Side-chain changes in a nanobody against zinc D-Ala-D-Ala carboxypeptidase

The surface this nanobody covers on zinc D-Ala-D-Ala carboxypeptidase takes in the target's N-terminal loop, a helix face that mixes charged and small nonpolar side chains, and the end of a second helix with the loop that follows it. Nothing here is measured in a lab: the structures are predicted, and each effect is judged from the computed interface.

Target sequence: MPSQTAHFKAAEWRCKCSRCNKQVAHKMLPKVMEAVEAIRVKAGRPLVLNSAYRCARHPEEAKKAKPGQHNAGTAVDIRVSGGAERLEIIKLGLEFGATGIGVANGFVHLDWRSDTPVAFVY

Starting nanobody: QVQLQESGGGLVQAGGSLRLSCAASGSLSSNSYFGWYRQAPGKEREQVAGIYSDGSTGYADSVKGRFTISRDNDTVYLQMNSLKPEDTAVYYCAALNPSKGIGQGPSLYWGQGTQVTVSS

Structure prediction before any mutation:
Amino acid sequence: MPSQTAHFKAAEWRCKCSRCNKQVAHKMLPKVMEAVEAIRVKAGRPLVLNSAYRCARHPEEAKKAKPGQHNAGTAVDIRVSGGAERLEIIKLGLEFGATGIGVANGFVHLDWRSDTPVAFVY
Amino acid sequence: QVQLQESGGGLVQAGGSLRLSCAASGSLSSNSYFGWYRQAPGKEREQVAGIYSDGSTGYADSVKGRFTISRDNDTVYLQMNSLKPEDTAVYYCAALNPSKGIGQGPSLYWGQGTQVTVSS
Repeated sequence: MPSQTAHFKAAEWRCKCSRCNKQVAHKMLPKVMEAVEAIRVKAGRPLVLNSAYRCARHPEEAKKAKPGQHNAGTAVDIRVSGGAERLEIIKLGLEFGATGIGVANGFVHLDWRSDTPVAFVY
Repeated sequence: QVQLQESGGGLVQAGGSLRLSCAASGSLSSNSYFGWYRQAPGKEREQVAGIYSDGSTGYADSVKGRFTISRDNDTVYLQMNSLKPEDTAVYYCAALNPSKGIGQGPSLYWGQGTQVTVSS
């Protein structure tokens, strides 16, 4: 199980909830990590992961009846600024097989869900 | 259906060089992405380099300027120069076969690994 990729250190993959505080090993799927790294390489610039793995006690996960995509290790939220960056990350996500796209003002959610592909807004 | 085989590992003195190769059998998509990972004893596996099908590359800070990844068709290379004892690890090739369409997830394939030992 990889702890990090070339451009994203282990702490960037870890749960940021107050209990984990980026200090607890993550459970990201290796193929998802590699896809995100490939997106970063293709983008040709630093990307910030606002979120990646979320443990079951993460506030957003604790609300859910079932594990969300971040708890499944299949999702990242990539920070974007403005419409051009937003579109760039959506395009790259689709190129590398993302099946869930969530659009917010300040980030794009990408996930590699196994069920019906979706795009949604926050 | 994609198999990867690494070669080129061995024992080398600090300051020396090695070139690793990774041969893919089977078909990868035209937008495939290759990575080199390493795992030192008692440590977690980490990616050190990657190369996208358009020739774009990325490197971990620990190897920048010393390692060069390159690709010739279905063979990927890692040129390792100025080797240090901390580079001692098993090196693995990985290939990401991206989605061929909406609703199809990527596949990640691993090689068996090749040992690199750098002595002082």

Numbering runs sequentially along each chain, with no antibody scheme. At the start, the binder's framework residues 44 to 47 lie along target S3 to A6, while its CDRs cover target P30 to K42 and the region around F96. Each candidate is built from and compared with the best design so far, which I call the parent sequence.

The first candidate is S56Y in CDR2, where the serine only grazes target V41. Introduced into this binder, S56Y is a large setback for predicted binding and is dropped. The variant cannot be placed reliably on the target, so there are no contacts to explain the loss.

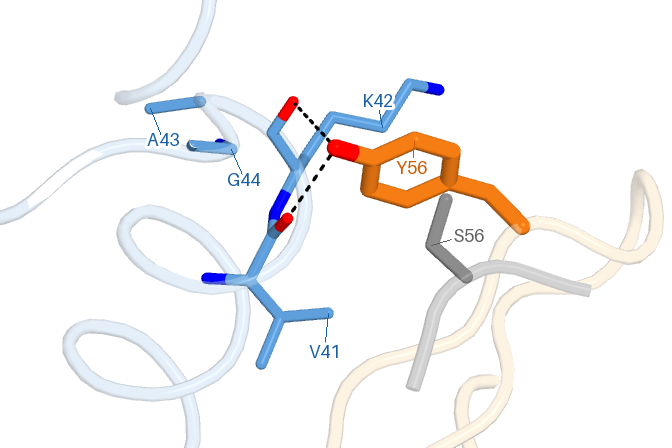
S56Y near target V41, K42, A43 and G44, with the old side chain gray, the new one orange and target residues blue. These views use one predicted model apiece and draw its polar contacts as dashes; the description keeps to bonds found in a majority of the models.

S99Q changes a CDR3 serine that brushes target E95 and G97. Modelled engagement of the target persists about unchanged, and the parent sequence stays. The glutamine just reaches G97, so its extra length seems to find little to do.

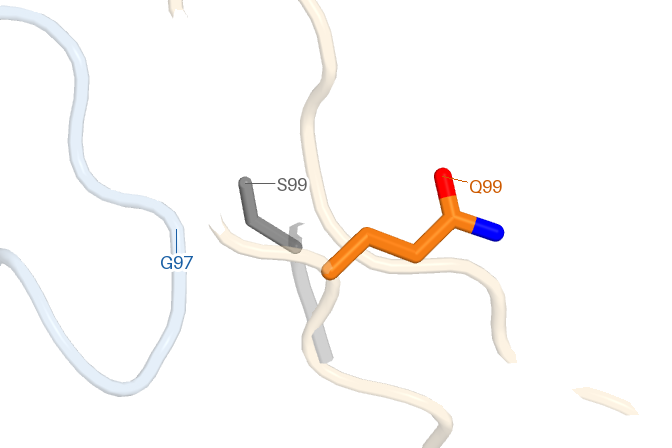
S99Q beside target G97.

G58I and S99R come together, replacing a CDR2 glycine that grazes target H7 and that same serine near E95 and G97. Predicted binding with the pair worsens sharply, and neither is kept. No dependable complex emerges. Either the added bulk at 58 or the long, charged side chain at 99 could be responsible.

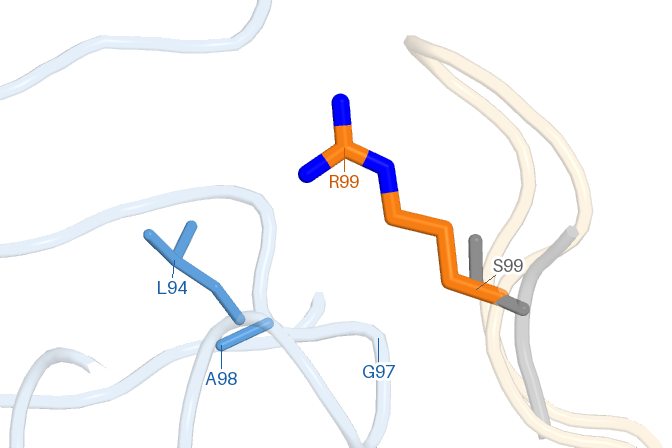
S99R with target L94, G97 and A98.

G58V alters only the glycine beside target H7. The binder carrying it falls far short of the parent sequence in predicted binding and is discarded. Its placement is uncertain, but a branched side chain may not fit here, which would also suffice to explain the previous result.

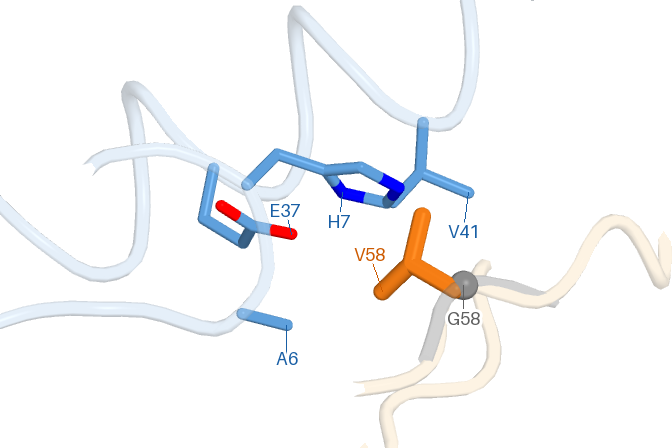
G58V laid onto the parent's pose, with target A6, H7, E37 and V41.

Y33R replaces a CDR1 tyrosine resting against target E34, E37, A38 and V41. The change is a major setback for computed binding, so the tyrosine stays. No trustworthy arrangement is found. Arginine might seem suited to two glutamates, but the ring's broad cover of the helix face probably matters more.

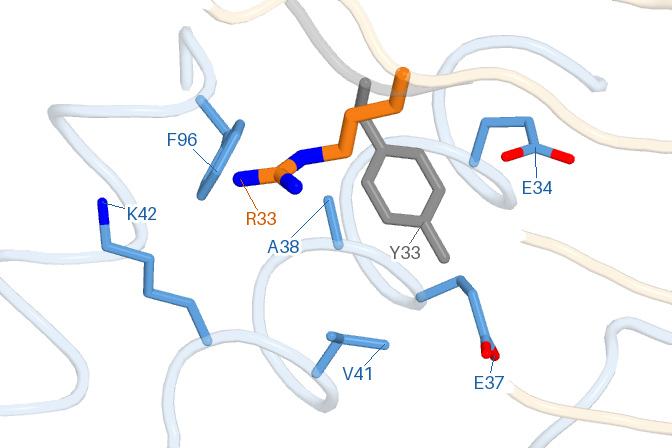
Y33R with target E34, E37, A38, V41, K42 and F96.

G101R changes a CDR3 glycine that has no stable contact with the target. Predicted engagement intensifies, and R101 joins the parent sequence. The arginine has no lasting partner either, and binder I102 loses its packing against target P117, so the contacts do not explain the gain.

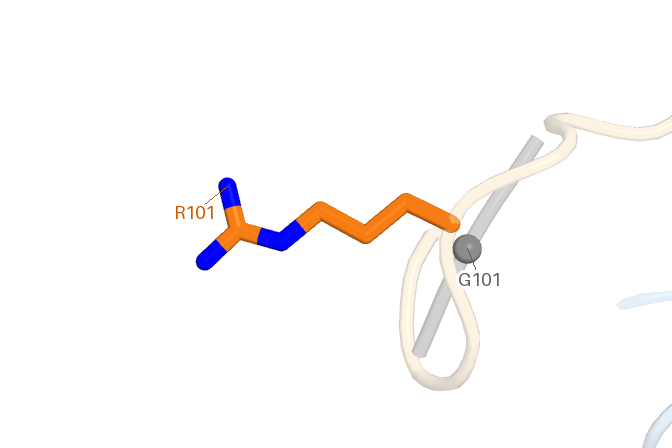
G101R, with no target residue close enough to draw.

P106V replaces a CDR3 proline lying against target G97 and W112. Modelled binding improves, and the change is carried forward. The valine settles against target K31 and F96, and binder G105 gains a backbone-to-backbone hydrogen bond with target G97, although binder D61 loses a salt bridge to target K9. Removing the proline ring may let the loop lie more comfortably while keeping a nonpolar contact.

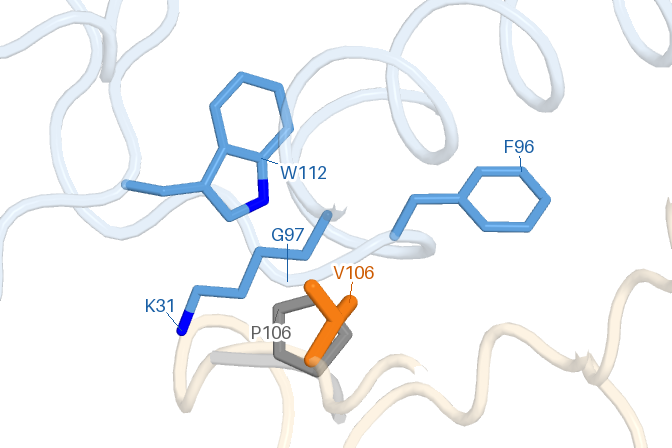
P106V among target K31, F96, G97 and W112.

N31V and G58Y change a CDR1 asparagine that skims target E95 and F96 and the glycine that now skims H7 and V41. This candidate greatly underperforms the parent sequence in predicted binding and is set aside. It has no reliable bound position. Crowding at 58 would fit the earlier results, while the effect of N31V cannot be separated out.

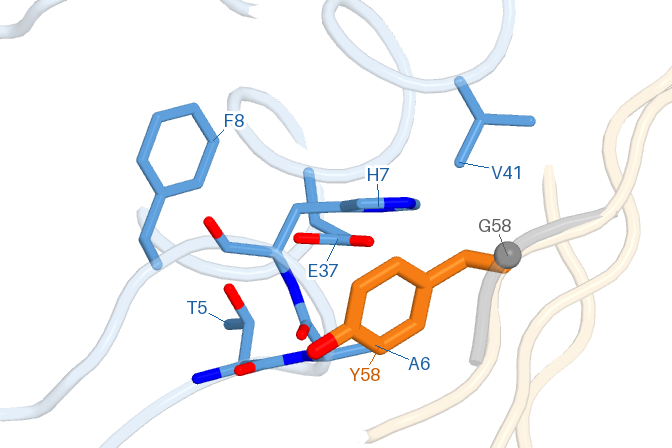
G58Y laid onto the parent's pose, with target T5, A6, H7, F8, E37 and V41.

Y59W in CDR2 is paired with G103N in CDR3. The tyrosine lightly touches target A6 and H7, and the glycine brushes L94, G97, A98, T99 and P117. Together they are a setback for predicted binding, and neither is retained. The tryptophan keeps the same faint contacts, while the asparagine sits against target L94 and forms a backbone-to-backbone hydrogen bond with it. These contacts do not account for the decline or show which change causes it.

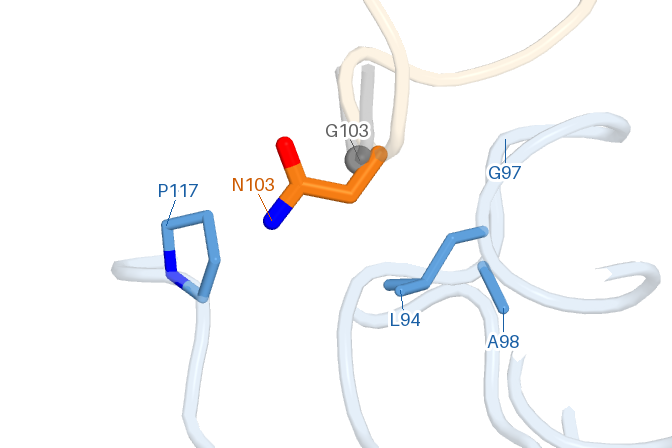
G103N with target L94, G97, A98 and P117.

G58K and Y59R put positive charges at neighbouring CDR2 positions, where the glycine grazes target H7 and V41 and the tyrosine grazes A6 and H7. Computed engagement wanes steeply, and the parent sequence stands. The complex is again too uncertain to read. Charge could contribute, but every candidate that gives position 58 a side chain has fared similarly, which suggests a need for glycine's size or flexibility.

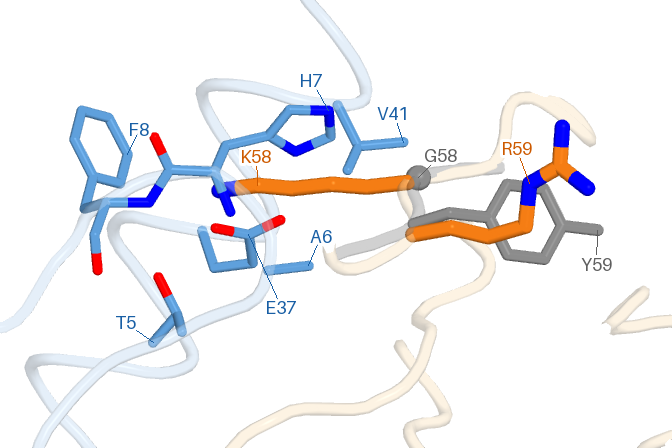
G58K and Y59R laid onto the parent's pose, with target T5, A6, H7, F8, E37 and V41.

L108D replaces a CDR3 leucine nestled against target P30, K31 and E34. Predicted binding worsens greatly, and the candidate is dropped. With no credible complex to inspect, I can only infer that this particular parent sequence copes poorly with trading leucine's packing for a short acid near E34.

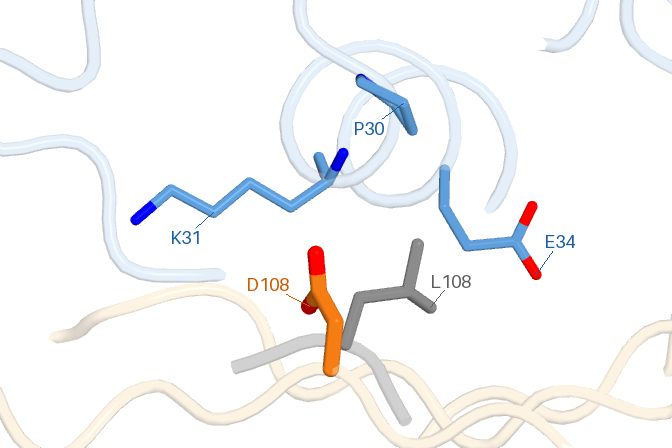
L108D laid onto the parent's pose, with target P30, K31 and E34.

G105S changes the CDR3 glycine whose backbone hydrogen-bonds to target G97. The resulting binder is predicted to trail the parent sequence by a wide margin, so glycine stays. The serine holds no steady contact, binder V106 leaves target F96 and binder W110 leaves target P2, though the salt bridge from binder D61 to target K9 returns. Glycine probably allows a loop shape that even a small side chain disturbs.

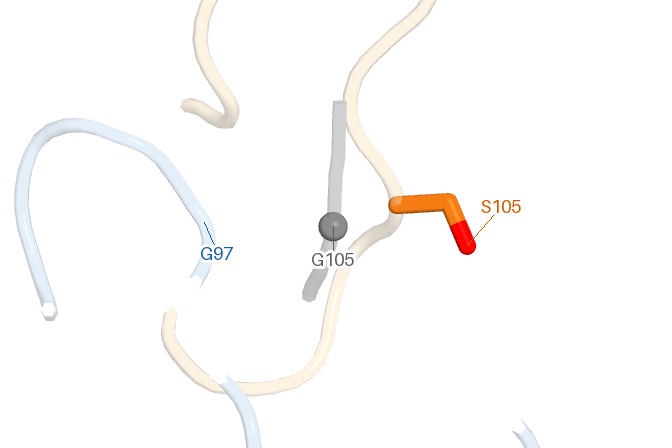
G105S beside target G97.

Y52T shrinks a CDR2 tyrosine that leans on target K42 and F96. Introduced into this binder, it is an improvement for predicted binding and enters the parent sequence. The threonine rests against target V41 instead. A compact residue may fit this end of the helix more easily than an aromatic ring.

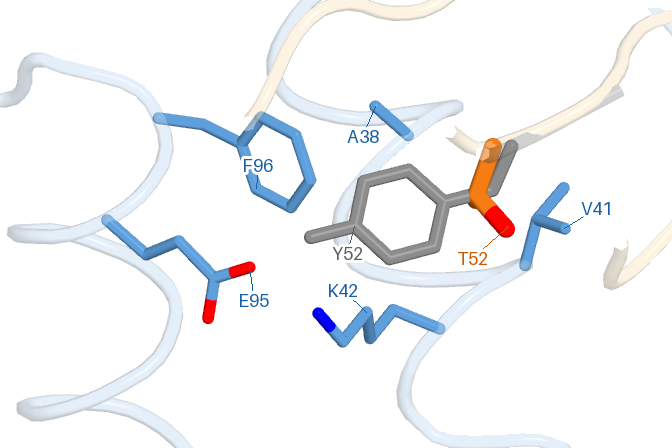
Y52T with target A38, V41, K42, E95 and F96.

S56N is combined with L108D, changing the serine that grazes target V41 and the leucine against P30, K31 and E34. Modelled engagement intensifies, and both changes are carried forward. N56 only brushes target V41 and K42, while D108 lies against K31 and E34 despite sharing the glutamate's charge. Binder Y33 shifts from target E34 and V41 to E37, and binder Y37 loses its hydrogen bond to E34. Meanwhile, binder R45 gains a backbone hydrogen bond to target S3, and binder E46 gains packing against Q4.

The binder seems to settle more closely against the N-terminal loop. Since L108D alone is strongly unfavorable in the earlier parent sequence, its effect apparently depends on T52, N56 or both, and neither new change can take the credit alone.

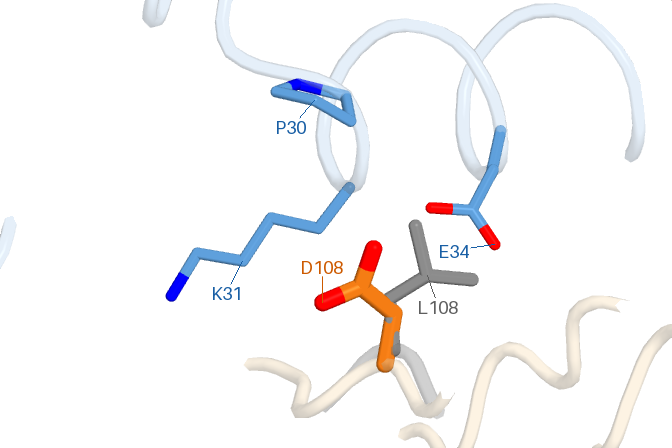
L108D with target P30, K31 and E34.

D108K reverses the charge of the aspartate lying against target K31 and E34. Predicted binding worsens, so the aspartate stays. The lysine touches both residues and makes a salt bridge with E34. Binder Y33 moves back to target E34 and V41, and binder Y37 regains its bond to E34 but leaves P2. Binder R45 also loses its backbone pairing with target S3, and these losses along the N-terminal loop may outweigh the new salt bridge.

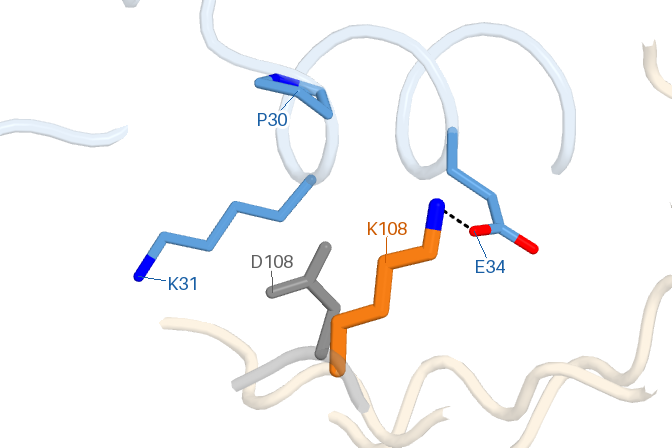
D108K with target P30, K31 and E34.

N56Y and D108Y put rings in place of the asparagine near target V41 and K42 and the aspartate against K31 and E34. This binder underperforms the parent sequence in computed binding and is not kept. Y56 now presses against V41 and K42, and Y108 covers P30, K31 and E34. Binder Y33 and Y37 recover their earlier helix contacts, while hydrogen bonds from binder R45 and E46 to target S3 and Q4 disappear. Again, extra contact on the helix may come at the loop's expense.

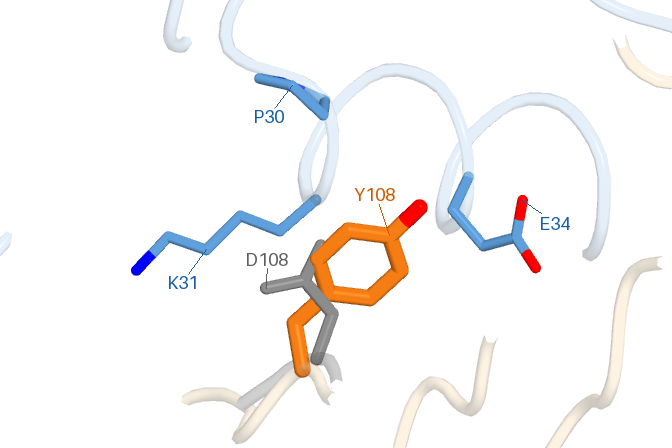
D108Y with target P30, K31 and E34.

T52D replaces the threonine resting on target V41. It is a neutral change for predicted binding, and threonine is retained. The aspartate packs against target K42 and forms a salt bridge with it, but binder D54 loses its packing there. Binder Y33 trades target E37 for V41, and binder E46 loses packing against Q4. The gains and losses plausibly cancel.

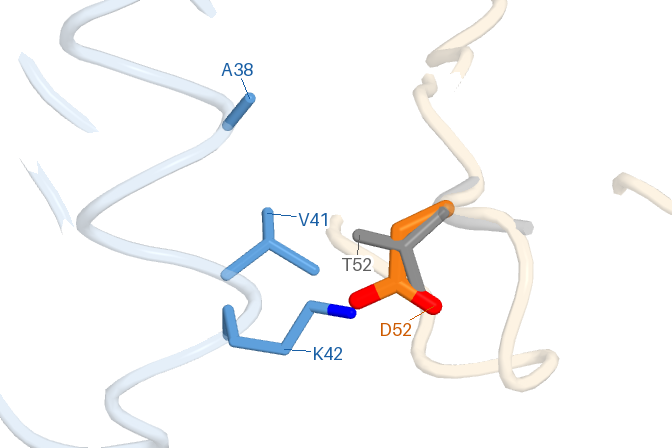
T52D with target A38, V41 and K42.

Q104R changes a CDR3 glutamine that just reaches target T99. Expected engagement persists essentially unchanged, and the glutamine stays. The arginine makes the same marginal contact, which suggests that this side chain contributes little.

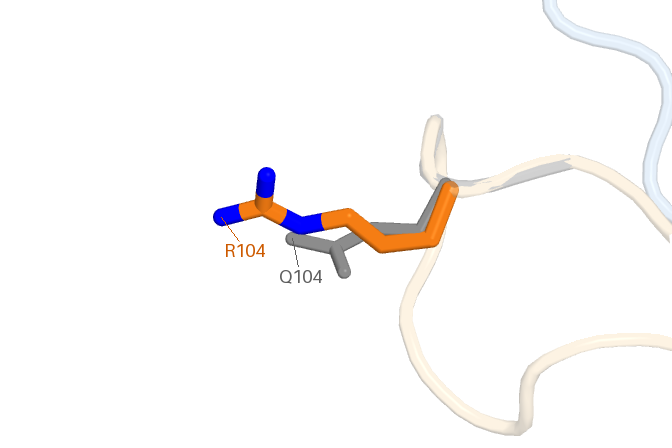
Q104R, with no target residue close enough to draw.

The best design overall carries Y52T, S56N, G101R, P106V and L108D. Its predicted binding is far better than that of the starting nanobody, and its interface is modelled with confidence.

Final sequence: QVQLQESGGGLVQAGGSLRLSCAASGSLSSNSYFGWYRQAPGKEREQVAGITSDGNTGYADSVKGRFTISRDNDTVYLQMNSLKPEDTAVYYCAALNPSKRIGQGVSDYWGQGTQVTVSS

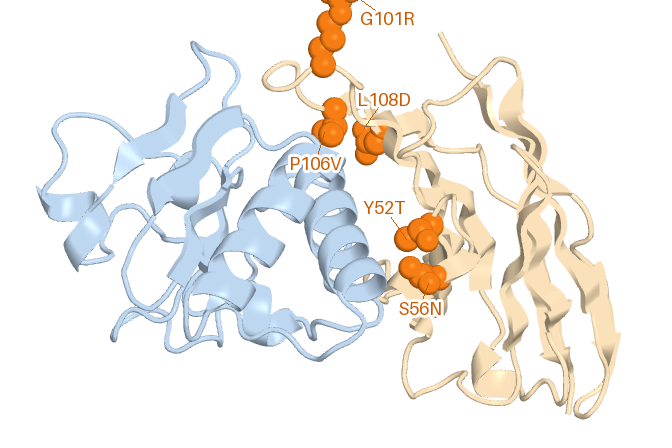
The whole final complex, with the target pale blue, the binder pale orange and the side chains that differ from the start as orange spheres.

The predictions favor a binder that holds the target's N-terminal loop through its framework, with E44 to Q47 along target S3 to A6, A60 on A6, and the aromatic Y37 and W110 on P2. On the target helix, they favor tyrosine at binder position 33 and a small residue such as threonine or aspartate at 52, alongside binder L96 against target K31, E34 and A35 and binder D54 paired with target K42. Around target E95 to G97, binder N31 and P98 supply contacts, and CDR3 does best with glycine at 105 and valine at 106. Arginine at 101 is favored for no visible reason, and aspartate at 108 is supported only in company with N56 and a small residue at 52.

The predictions argue against replacing binder G58 or G105, putting arginine at 33, or using tyrosine at 56 in either setting tried. They also disfavor a new salt bridge or extra packing on the helix when it comes with lost hydrogen bonds to the target's N-terminal loop.